The target was a cold shock domain-containing protein from Mesorhizobium jarvisii.

Target sequence: MRTGVVVTWRGDRGFGFIRPDGGDSSDVFVHISNVIGVDELHVGAKVSFDDGVSERTGRPEARNVRLAN

Starting antibody Fv, with heavy (HC) and light (LC) chains each numbered sequentially: VH: QVQLLESGAVLARPGTSVKISCKASGFTFPNYYMHWVKQRPGQGLEWIGGNNPSTGETMYDPKFQGRVTITADTSTSTVFMELSSLRSEDTAVYYCARIDKGKILYWGQGTLVTVSS VL: DIQMTQSPSSLSASVGDRVTITCKASQDINDFLSWYQQKPEKAPKSLIYYADRLLDGVPSRFSGSGSGTDYTLTISSLQPEDFATYYCLQGYGSSDTFGGGTKVEIK

Backbone model:
Amino acid sequence: MRTGVVVTWRGDRGFGFIRPDGGDSSDVFVHISNVIGVDELHVGAKVSFDDGVSERTGRPEARNVRLAN
Amino acid sequence: QVQLLESGAVLARPGTSVKISCKASGFTFPNYYMHWVKQRPGQGLEWIGGNNPSTGETMYDPKFQGRVTITADTSTSTVFMELSSLRSEDTAVYYCARIDKGKILYWGQGTLVTVSS
Amino acid sequence: DIQMTQSPSSLSASVGDRVTITCKASQDINDFLSWYQQKPEKAPKSLIYYADRLLDGVPSRFSGSGSGTDYTLTISSLQPEDFATYYCLQGYGSSDTFGGGTKVEIK
Repeated sequence: MRTGVVVTWRGDRGFGFIRPDGGDSSDVFVHISNVIGVDELHVGAKVSFDDGVSERTGRPEARNVRLAN
Repeated sequence: QVQLLESGAVLARPGTSVKISCKASGFTFPNYYMHWVKQRPGQGLEWIGGNNPSTGETMYDPKFQGRVTITADTSTSTVFMELSSLRSEDTAVYYCARIDKGKILYWGQGTLVTVSS
Repeated sequence: DIQMTQSPSSLSASVGDRVTITCKASQDINDFLSWYQQKPEKAPKSLIYYADRLLDGVPSRFSGSGSGTDYTLTISSLQPEDFATYYCLQGYGSSDTFGGGTKVEIK
């Protein structure tokens, strides 16, 4: 489980990117279908997430994405 | 059932402005992004921009930035597009569309704007 | 801004033919590509979203494929009602971009 901040969000298209906390990690793709507990994200939201892989594309993506409280 | 009903055809002179509308029914209007799409006679489709009625957030294609304004009135479930400083190349059909999590299922019938002197 | 190059610009085919239409993006669009059909004097109709997901009510002869920068719409057996213009749309960039369109004419 990692934490980060949403840096990009296309709400009309249901995706964005999370910048992981703590250094030089690449931004992580997030699809709204992997977001739990809320129907929408916004730029600047603090989140927790797991690293995962898209079953469809084999690309890295965030899983179990939640607002961090 | 979902409907998007656009305002009637407009004839306008160069250098003026036009404001057209897209009235929504059959859904909770503020919950969905609305897009506008242009099509000149005999030409392809061109994305203009979009609006989130609940937040007022807008996005525009750079080609239209500064001349187009997209707004919404949640009390009437209506999205608007205003295009200023009209030119002959603005003669087109303008479609509104509702975005459902990255897909467009619902389109307005199109509004013809004709710019002539 | 992401450029979309759609080809061919037009084609002629017979009923029953397999038709392929391609779109090439100037950069990786991560499968955020959709396909639309438009008949004269009508609003566009959505066919496919997220590269290969067919919308409900769209005939199974339509399919989408591709990834990265290269995407294809296939009509496996062209029908008379498929005479139309087809457009791709990328939805990954900060603004959406349509391809230039492909007019499918029946011989």

All structures and binding effects described here came from computer prediction, and none was measured in a lab.

## Mutant 1: LC 31

LC p.Asp31Ile replaced a CDR-L1 aspartate that formed a salt bridge with target Arg56. It left the predicted hold on the target far tighter, and this mutant became the parent for further mutations.

The isoleucine rested against target Arg56 and Thr57. Elsewhere, hydrogen bonds appeared from HC Tyr33 to target Glu40 and from LC Tyr50 to target His31. Arginine has a hydrocarbon stem as well as a charged tip, so a neutral neighbor may have fitted against it without the cost of stripping water from an acid.

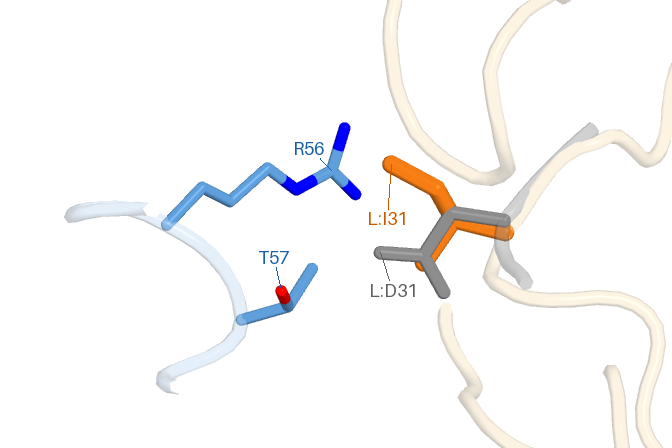
LC p.Asp31Ile beside target Arg56 and Thr57, with the old side chain gray, the new one orange and target residues blue. These views use one predicted model apiece and draw its polar contacts as dashes; a bond that most other predictions lack is treated as absent in the text.

## Mutant 2: HC 102 and LC 94

HC p.Gly102Trp/LC p.Ser94Tyr enlarged a CDR-H3 glycine whose backbone hydrogen-bonded to target Arg13, and a CDR-L3 serine that grazed target Arg10. The thing to know about this pair is that it weakened the modelled interaction, so the parent stayed.

The tryptophan reached target His31 but gave up the backbone bond, while the tyrosine still only brushed target Arg10. The HC loop may have needed glycine's flexibility, though neither mutation was tested alone.

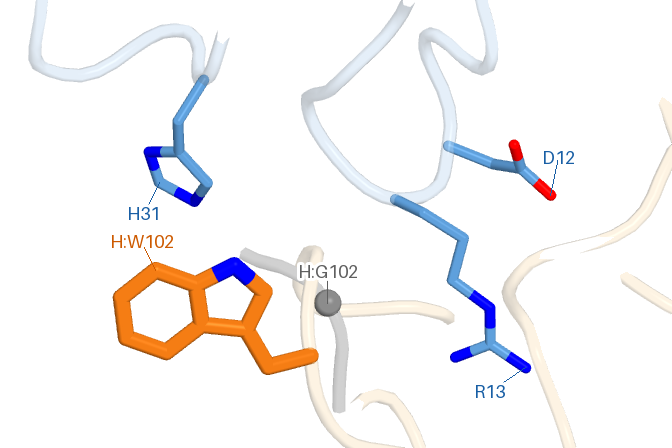
HC p.Gly102Trp with target Asp12, Arg13 and His31.

## Mutant 3: HC 29 and LC 53

HC p.Phe29Asp/LC p.Arg53Lys changed a CDR-H1 phenylalanine with no lasting target contact and a CDR-L2 arginine near the similarly charged target Arg56. The pair probably improved binding, by the prediction, and both mutations were carried forward.

The aspartate made no consistent contact either, and the lysine kept a positive charge in the same neighborhood. LC Tyr50 gained a hydrogen bond to the target Arg13 backbone, while LC Asn30 lost one to target Arg59 and LC Ile31 left target Thr57. These shifts did not clearly explain the gain or show which mutation caused it.

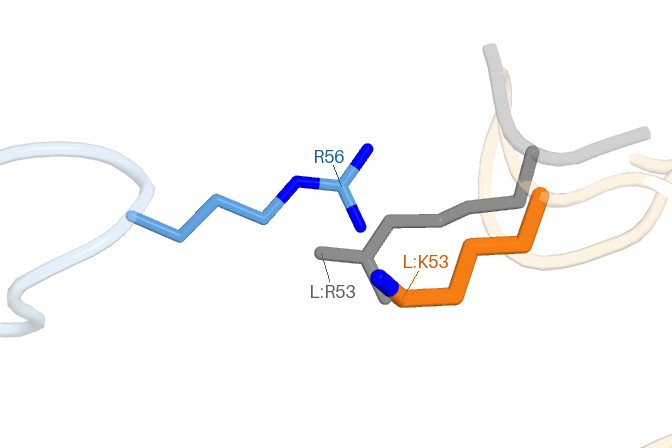
LC p.Arg53Lys with target Arg56.

## Mutant 4: HC 99 and 102

HC p.Ile99Glu/p.Gly102Arg put charges into CDR-H3, where the isoleucine lay against target Asp12 and the glycine skimmed target Asp12 and Arg13. Predicted binding went down sharply, and the pair was dropped.

The antibody could not be placed reliably on the target, leaving no new contacts to interpret. Repulsion was a plausible cause, since the glutamate would have faced target Asp12 and the arginine would have approached target Arg13.

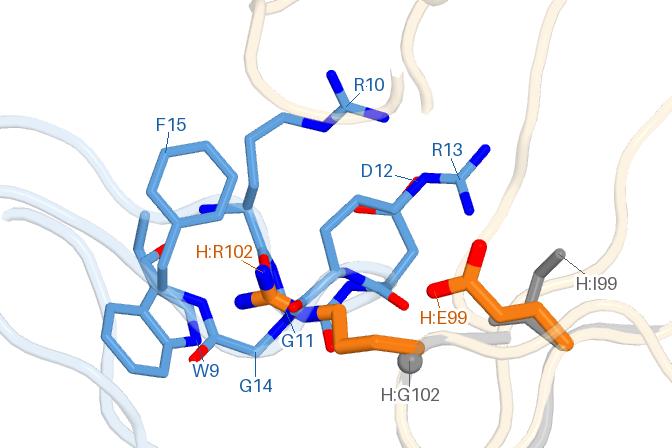
HC p.Ile99Glu/p.Gly102Arg laid onto the parent's pose, with target residues Trp9 through Phe15.

## Mutant 5: HC 33 and LC 32

HC p.Tyr33Trp/LC p.Phe32His exchanged two aromatic residues. The CDR-H1 tyrosine covered target Gly11 and Asp12 and hydrogen-bonded to target Glu40, while the CDR-L1 phenylalanine nestled against target Phe15 and Phe29. The pair rendered the antibody a far less potent binder in the model, and was discarded.

Both new rings kept their packing partners, but the bond to target Glu40 vanished, as did hydrogen bonds from LC Tyr50 and LC Gly91. Losing the tyrosine hydroxyl and putting a polar ring on a hydrophobic patch could each have contributed.

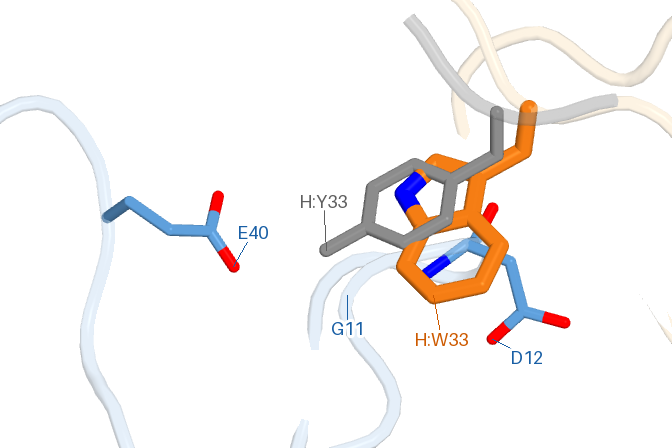
HC p.Tyr33Trp with target Gly11, Asp12 and Glu40.

## Mutant 6: LC 30

LC p.Asn30Tyr replaced a CDR-L1 asparagine that leaned on target Arg59. Computed target engagement was comparable to that of the parent, which was retained.

The tyrosine kept that contact and also reached target Phe29. There was apparently room for a ring, but touching more surface brought no clear benefit.

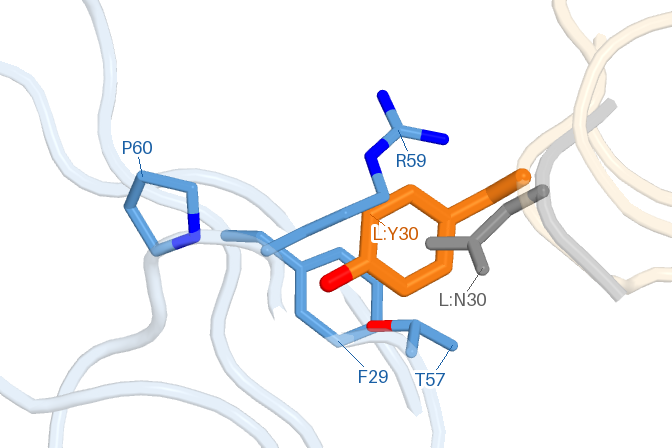
LC p.Asn30Tyr with target Phe29, Thr57, Arg59 and Pro60.

## Mutant 7: LC 32

LC p.Phe32Trp enlarged the ring that sat against target Phe15 and Phe29. It left the predicted grip looser than the parent's and was not kept.

The tryptophan touched both phenylalanines plus target Arg13 and His31, but LC Tyr50 lost its hydrogen bonds to those last two residues. The bigger ring may have crowded out its neighbor's polar contacts.

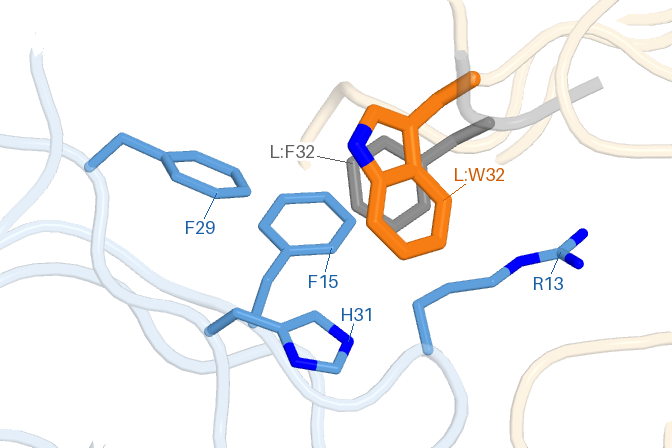
LC p.Phe32Trp with target Arg13, Phe15, Phe29 and His31.

## Mutant 8: LC 30

LC p.Asn30Glu put an acid in place of the asparagine beside target Arg59. The main point is that it greatly weakened the computed interaction, so the asparagine stayed.

The glutamate lay against target Phe29 and Arg59 without forming a salt bridge. Tyrosine had been tolerated with the same partners, which suggested that the trouble was an unpaired charge against an aromatic surface.

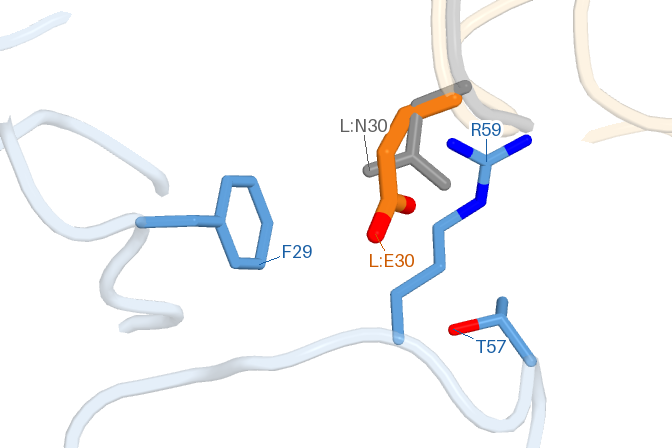
LC p.Asn30Glu with target Phe29, Thr57 and Arg59.

## Mutant 9: LC 31

LC p.Ile31Thr made the side chain resting on target Arg56 smaller and more polar. It probably made little difference to binding, going by the model, and the parent kept isoleucine.

The threonine hydrogen-bonded to target Arg56, and LC Asn30 regained its bond to target Arg59. In exchange, LC Asp52 lost its salt bridge to target Arg56 and HC Tyr33 its bond to target Glu40. Threonine and isoleucine are both uncharged and beta-branched, perhaps the features that set them apart from the original aspartate.

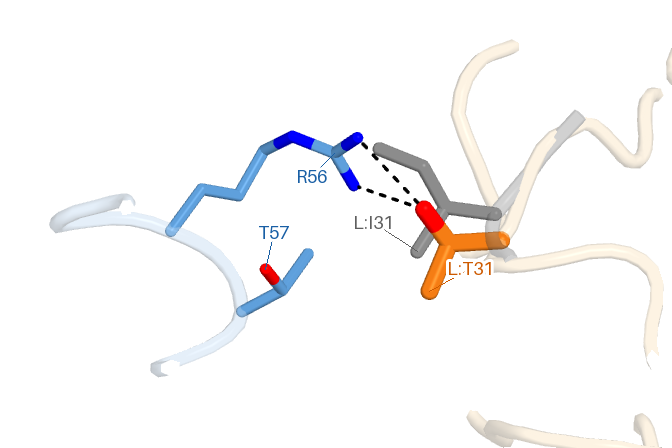
LC p.Ile31Thr with target Arg56 and Thr57.

## Mutant 10: LC 32

LC p.Phe32Leu offered target Phe15 and Phe29 an aliphatic partner in place of a ring. Predicted binding went down, and the parent stood.

The leucine still met both phenylalanines, but HC Tyr33 and LC Tyr50 lost their hydrogen bonds to the target. Hydrophobicity alone seemed insufficient, and a flat ring may have helped align the surrounding interface.

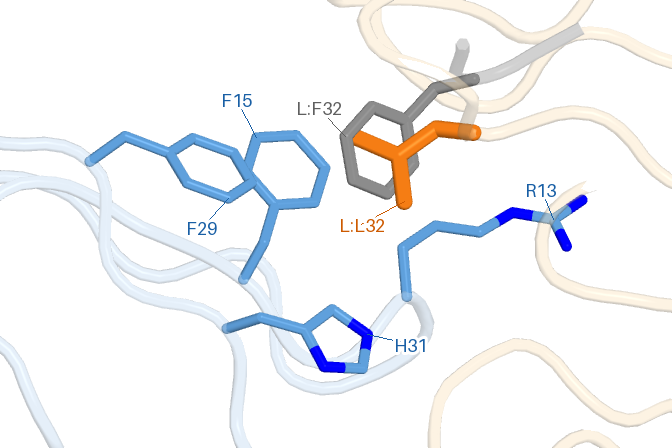
LC p.Phe32Leu with target Arg13, Phe15, Phe29 and His31.

## Mutant 11: HC 102 and LC 53

HC p.Gly102Leu/LC p.Lys53Tyr replaced the glycine that lightly touched target Asp12 and Arg13 and the lysine near target Arg56. The resulting antibody was expected to bind far less potently than the parent, and was set aside.

The tyrosine settled against target Arg56, but LC Ile31 lost its contact there, and the leucine found no stable partner. Hydrogen bonds to target Glu40 and the target Arg13 backbone also disappeared. Either added bulk in CDR-H3 or competition for target Arg56 could have been responsible.

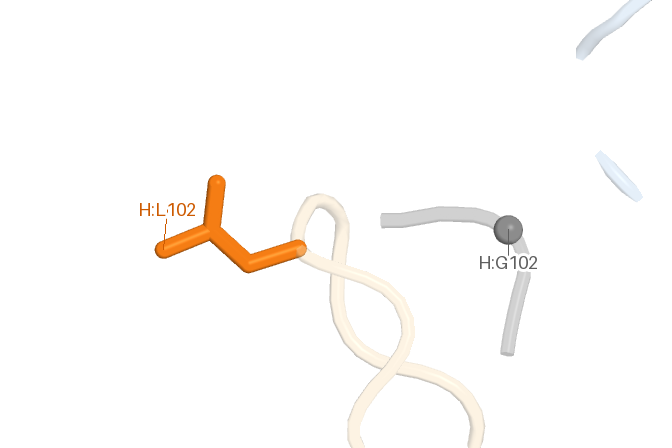
HC p.Gly102Leu, with the parent laid onto the new pose and no target residue close enough to draw.

## Mutant 12: LC 32

LC p.Phe32Ile substituted a beta-branched side chain for the ring touching target Phe15 and Phe29. Modelled target engagement was reduced relative to the parent, so phenylalanine remained.

The isoleucine held on to target Phe15 but not Phe29. New contacts elsewhere, including a backbone hydrogen bond between HC Gly102 and target Asp12, apparently could not make up for poorer coverage of the aromatic patch.

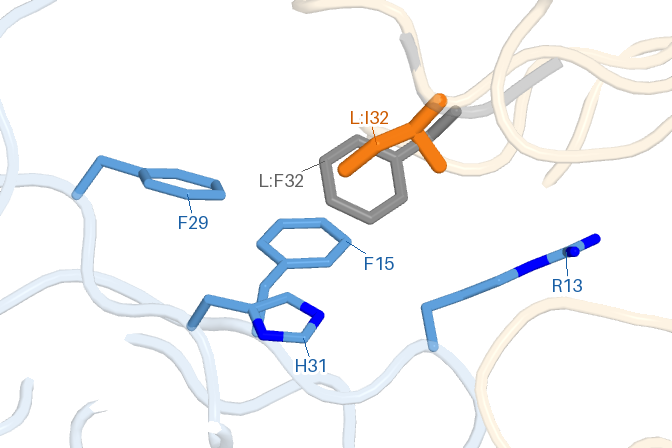
LC p.Phe32Ile with target Arg13, Phe15, Phe29 and His31.

## Mutant 13: LC 93

LC p.Gly93Arg changed a CDR-L3 glycine whose backbone hydrogen-bonded to target Arg10. It left the predicted hold about as it was, and was not adopted.

The arginine lay against target Phe17, and LC Tyr50 gained packing with target His31. However, the backbone bonds from LC positions 91 and 93 to target Arg10 both went, so gains and losses may have cancelled.

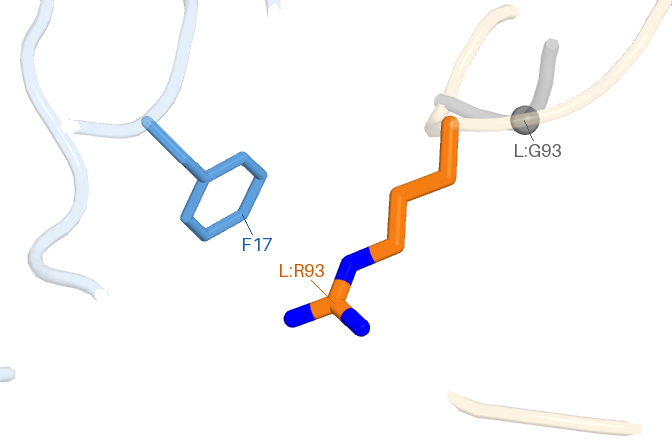
LC p.Gly93Arg with target Phe17.

## Mutant 14: HC 105

HC p.Leu105His altered a CDR-H3 residue that had no regular contact with the target. The thing to know here is that it strengthened the predicted interaction, making this mutant the new parent.

The histidine had no steady target partner either, but the backbones of HC Gly102 and target Asp12 formed a hydrogen bond. The effect was probably indirect, perhaps through the shape of the loop.

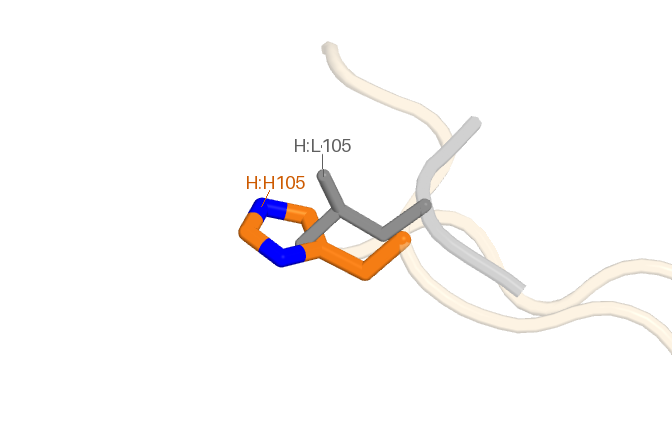
HC p.Leu105His, with no target residue near enough to show.

## Mutant 15: HC 102 and LC 28

HC p.Gly102Leu/LC p.Asp28Gly replaced the glycine bonded to the target Asp12 backbone and a CDR-L1 aspartate salt-bridged to target Arg59. According to the prediction, the pair probably impaired binding, and it was not carried forward.

The leucine pressed against target Arg13 and Gly14, but the backbone bond and salt bridge were gone. HC Ile99 also came off target Asp12, and LC Asn30 off target Arg59. Both loops seemed to lose anchoring, although their contributions could not be separated.

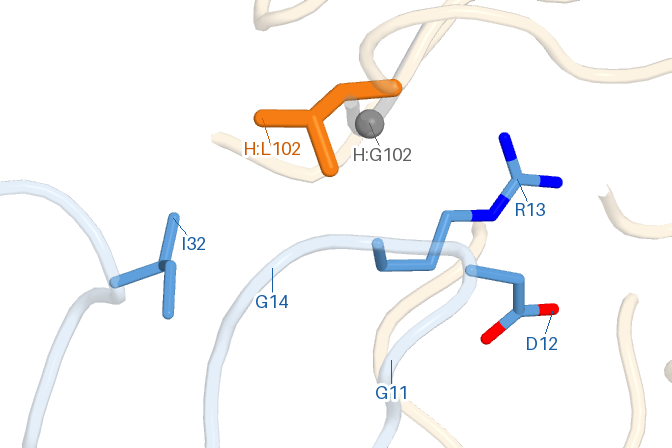
HC p.Gly102Leu with target Gly11, Asp12, Arg13, Gly14 and Ile32.

## Mutant 16: LC 32

LC p.Phe32Ser swapped the ring on target Phe15 and Phe29 for a small polar side chain. Computed binding fell steeply, and the parent was kept.

The serine made only glancing contact with target Phe15. Leaving the hydrophobic patch uncovered likely outweighed gains elsewhere, including a salt bridge from HC Lys101 to target Glu40.

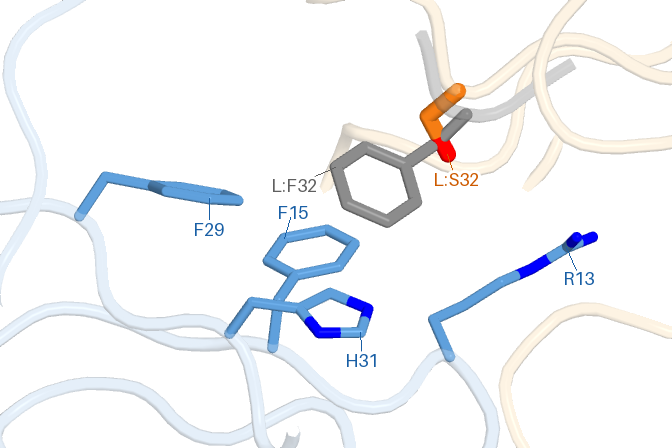
LC p.Phe32Ser with target Arg13, Phe15, Phe29 and His31.

## What the predictions favored

The best design was mutant 14, which carried HC p.Phe29Asp/p.Leu105His and LC p.Asp31Ile/p.Arg53Lys. It was predicted to bind far better than the starting antibody, with a confidently modelled interface.

Final sequence: VH: QVQLLESGAVLARPGTSVKISCKASGFTDPNYYMHWVKQRPGQGLEWIGGNNPSTGETMYDPKFQGRVTITADTSTSTVFMELSSLRSEDTAVYYCARIDKGKIHYWGQGTLVTVSS VL: DIQMTQSPSSLSASVGDRVTITCKASQDINIFLSWYQQKPEKAPKSLIYYADKLLDGVPSRFSGSGSGTDYTLTISSLQPEDFATYYCLQGYGSSDTFGGGTKVEIK

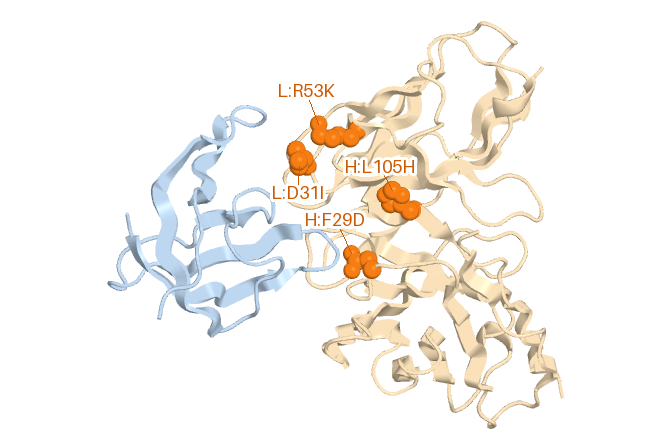
The whole final complex, with the target pale blue, the antibody pale orange and side chains that differ from the start as orange spheres.

The predictions favored aromatic cover for the target's phenylalanines, with LC Phe32 on target Phe15 and Phe29, and LC Tyr92 on target Phe15 and Phe17. At LC 32, phenylalanine beat larger, aliphatic and small polar replacements. Next door, LC 31 did best with an uncharged, branched residue, isoleucine or threonine, against target Arg56.

The target's Arg10 to Arg13 stretch was held by both chains. HC Tyr33, His35, Met59 and Ile99 and the backbone of HC Gly102 surrounded target Asp12, with histidine at HC 105 apparently helping from a distance. The backbones of LC Gly91 and Gly93 bonded to target Arg10. Salt bridges joined LC Asp96 to target Arg10 and Arg13, LC Asp52 to target Arg56, and LC Asp28 to target Arg59, though none of these acids was mutated alone.

The predictions argued against acids at LC 30 or 31, despite the nearby target arginines, and against extra packing that cost existing hydrogen bonds. They also favored keeping glycine at HC 102: every mutant that enlarged it was predicted to bind less well, although each carried a second mutation.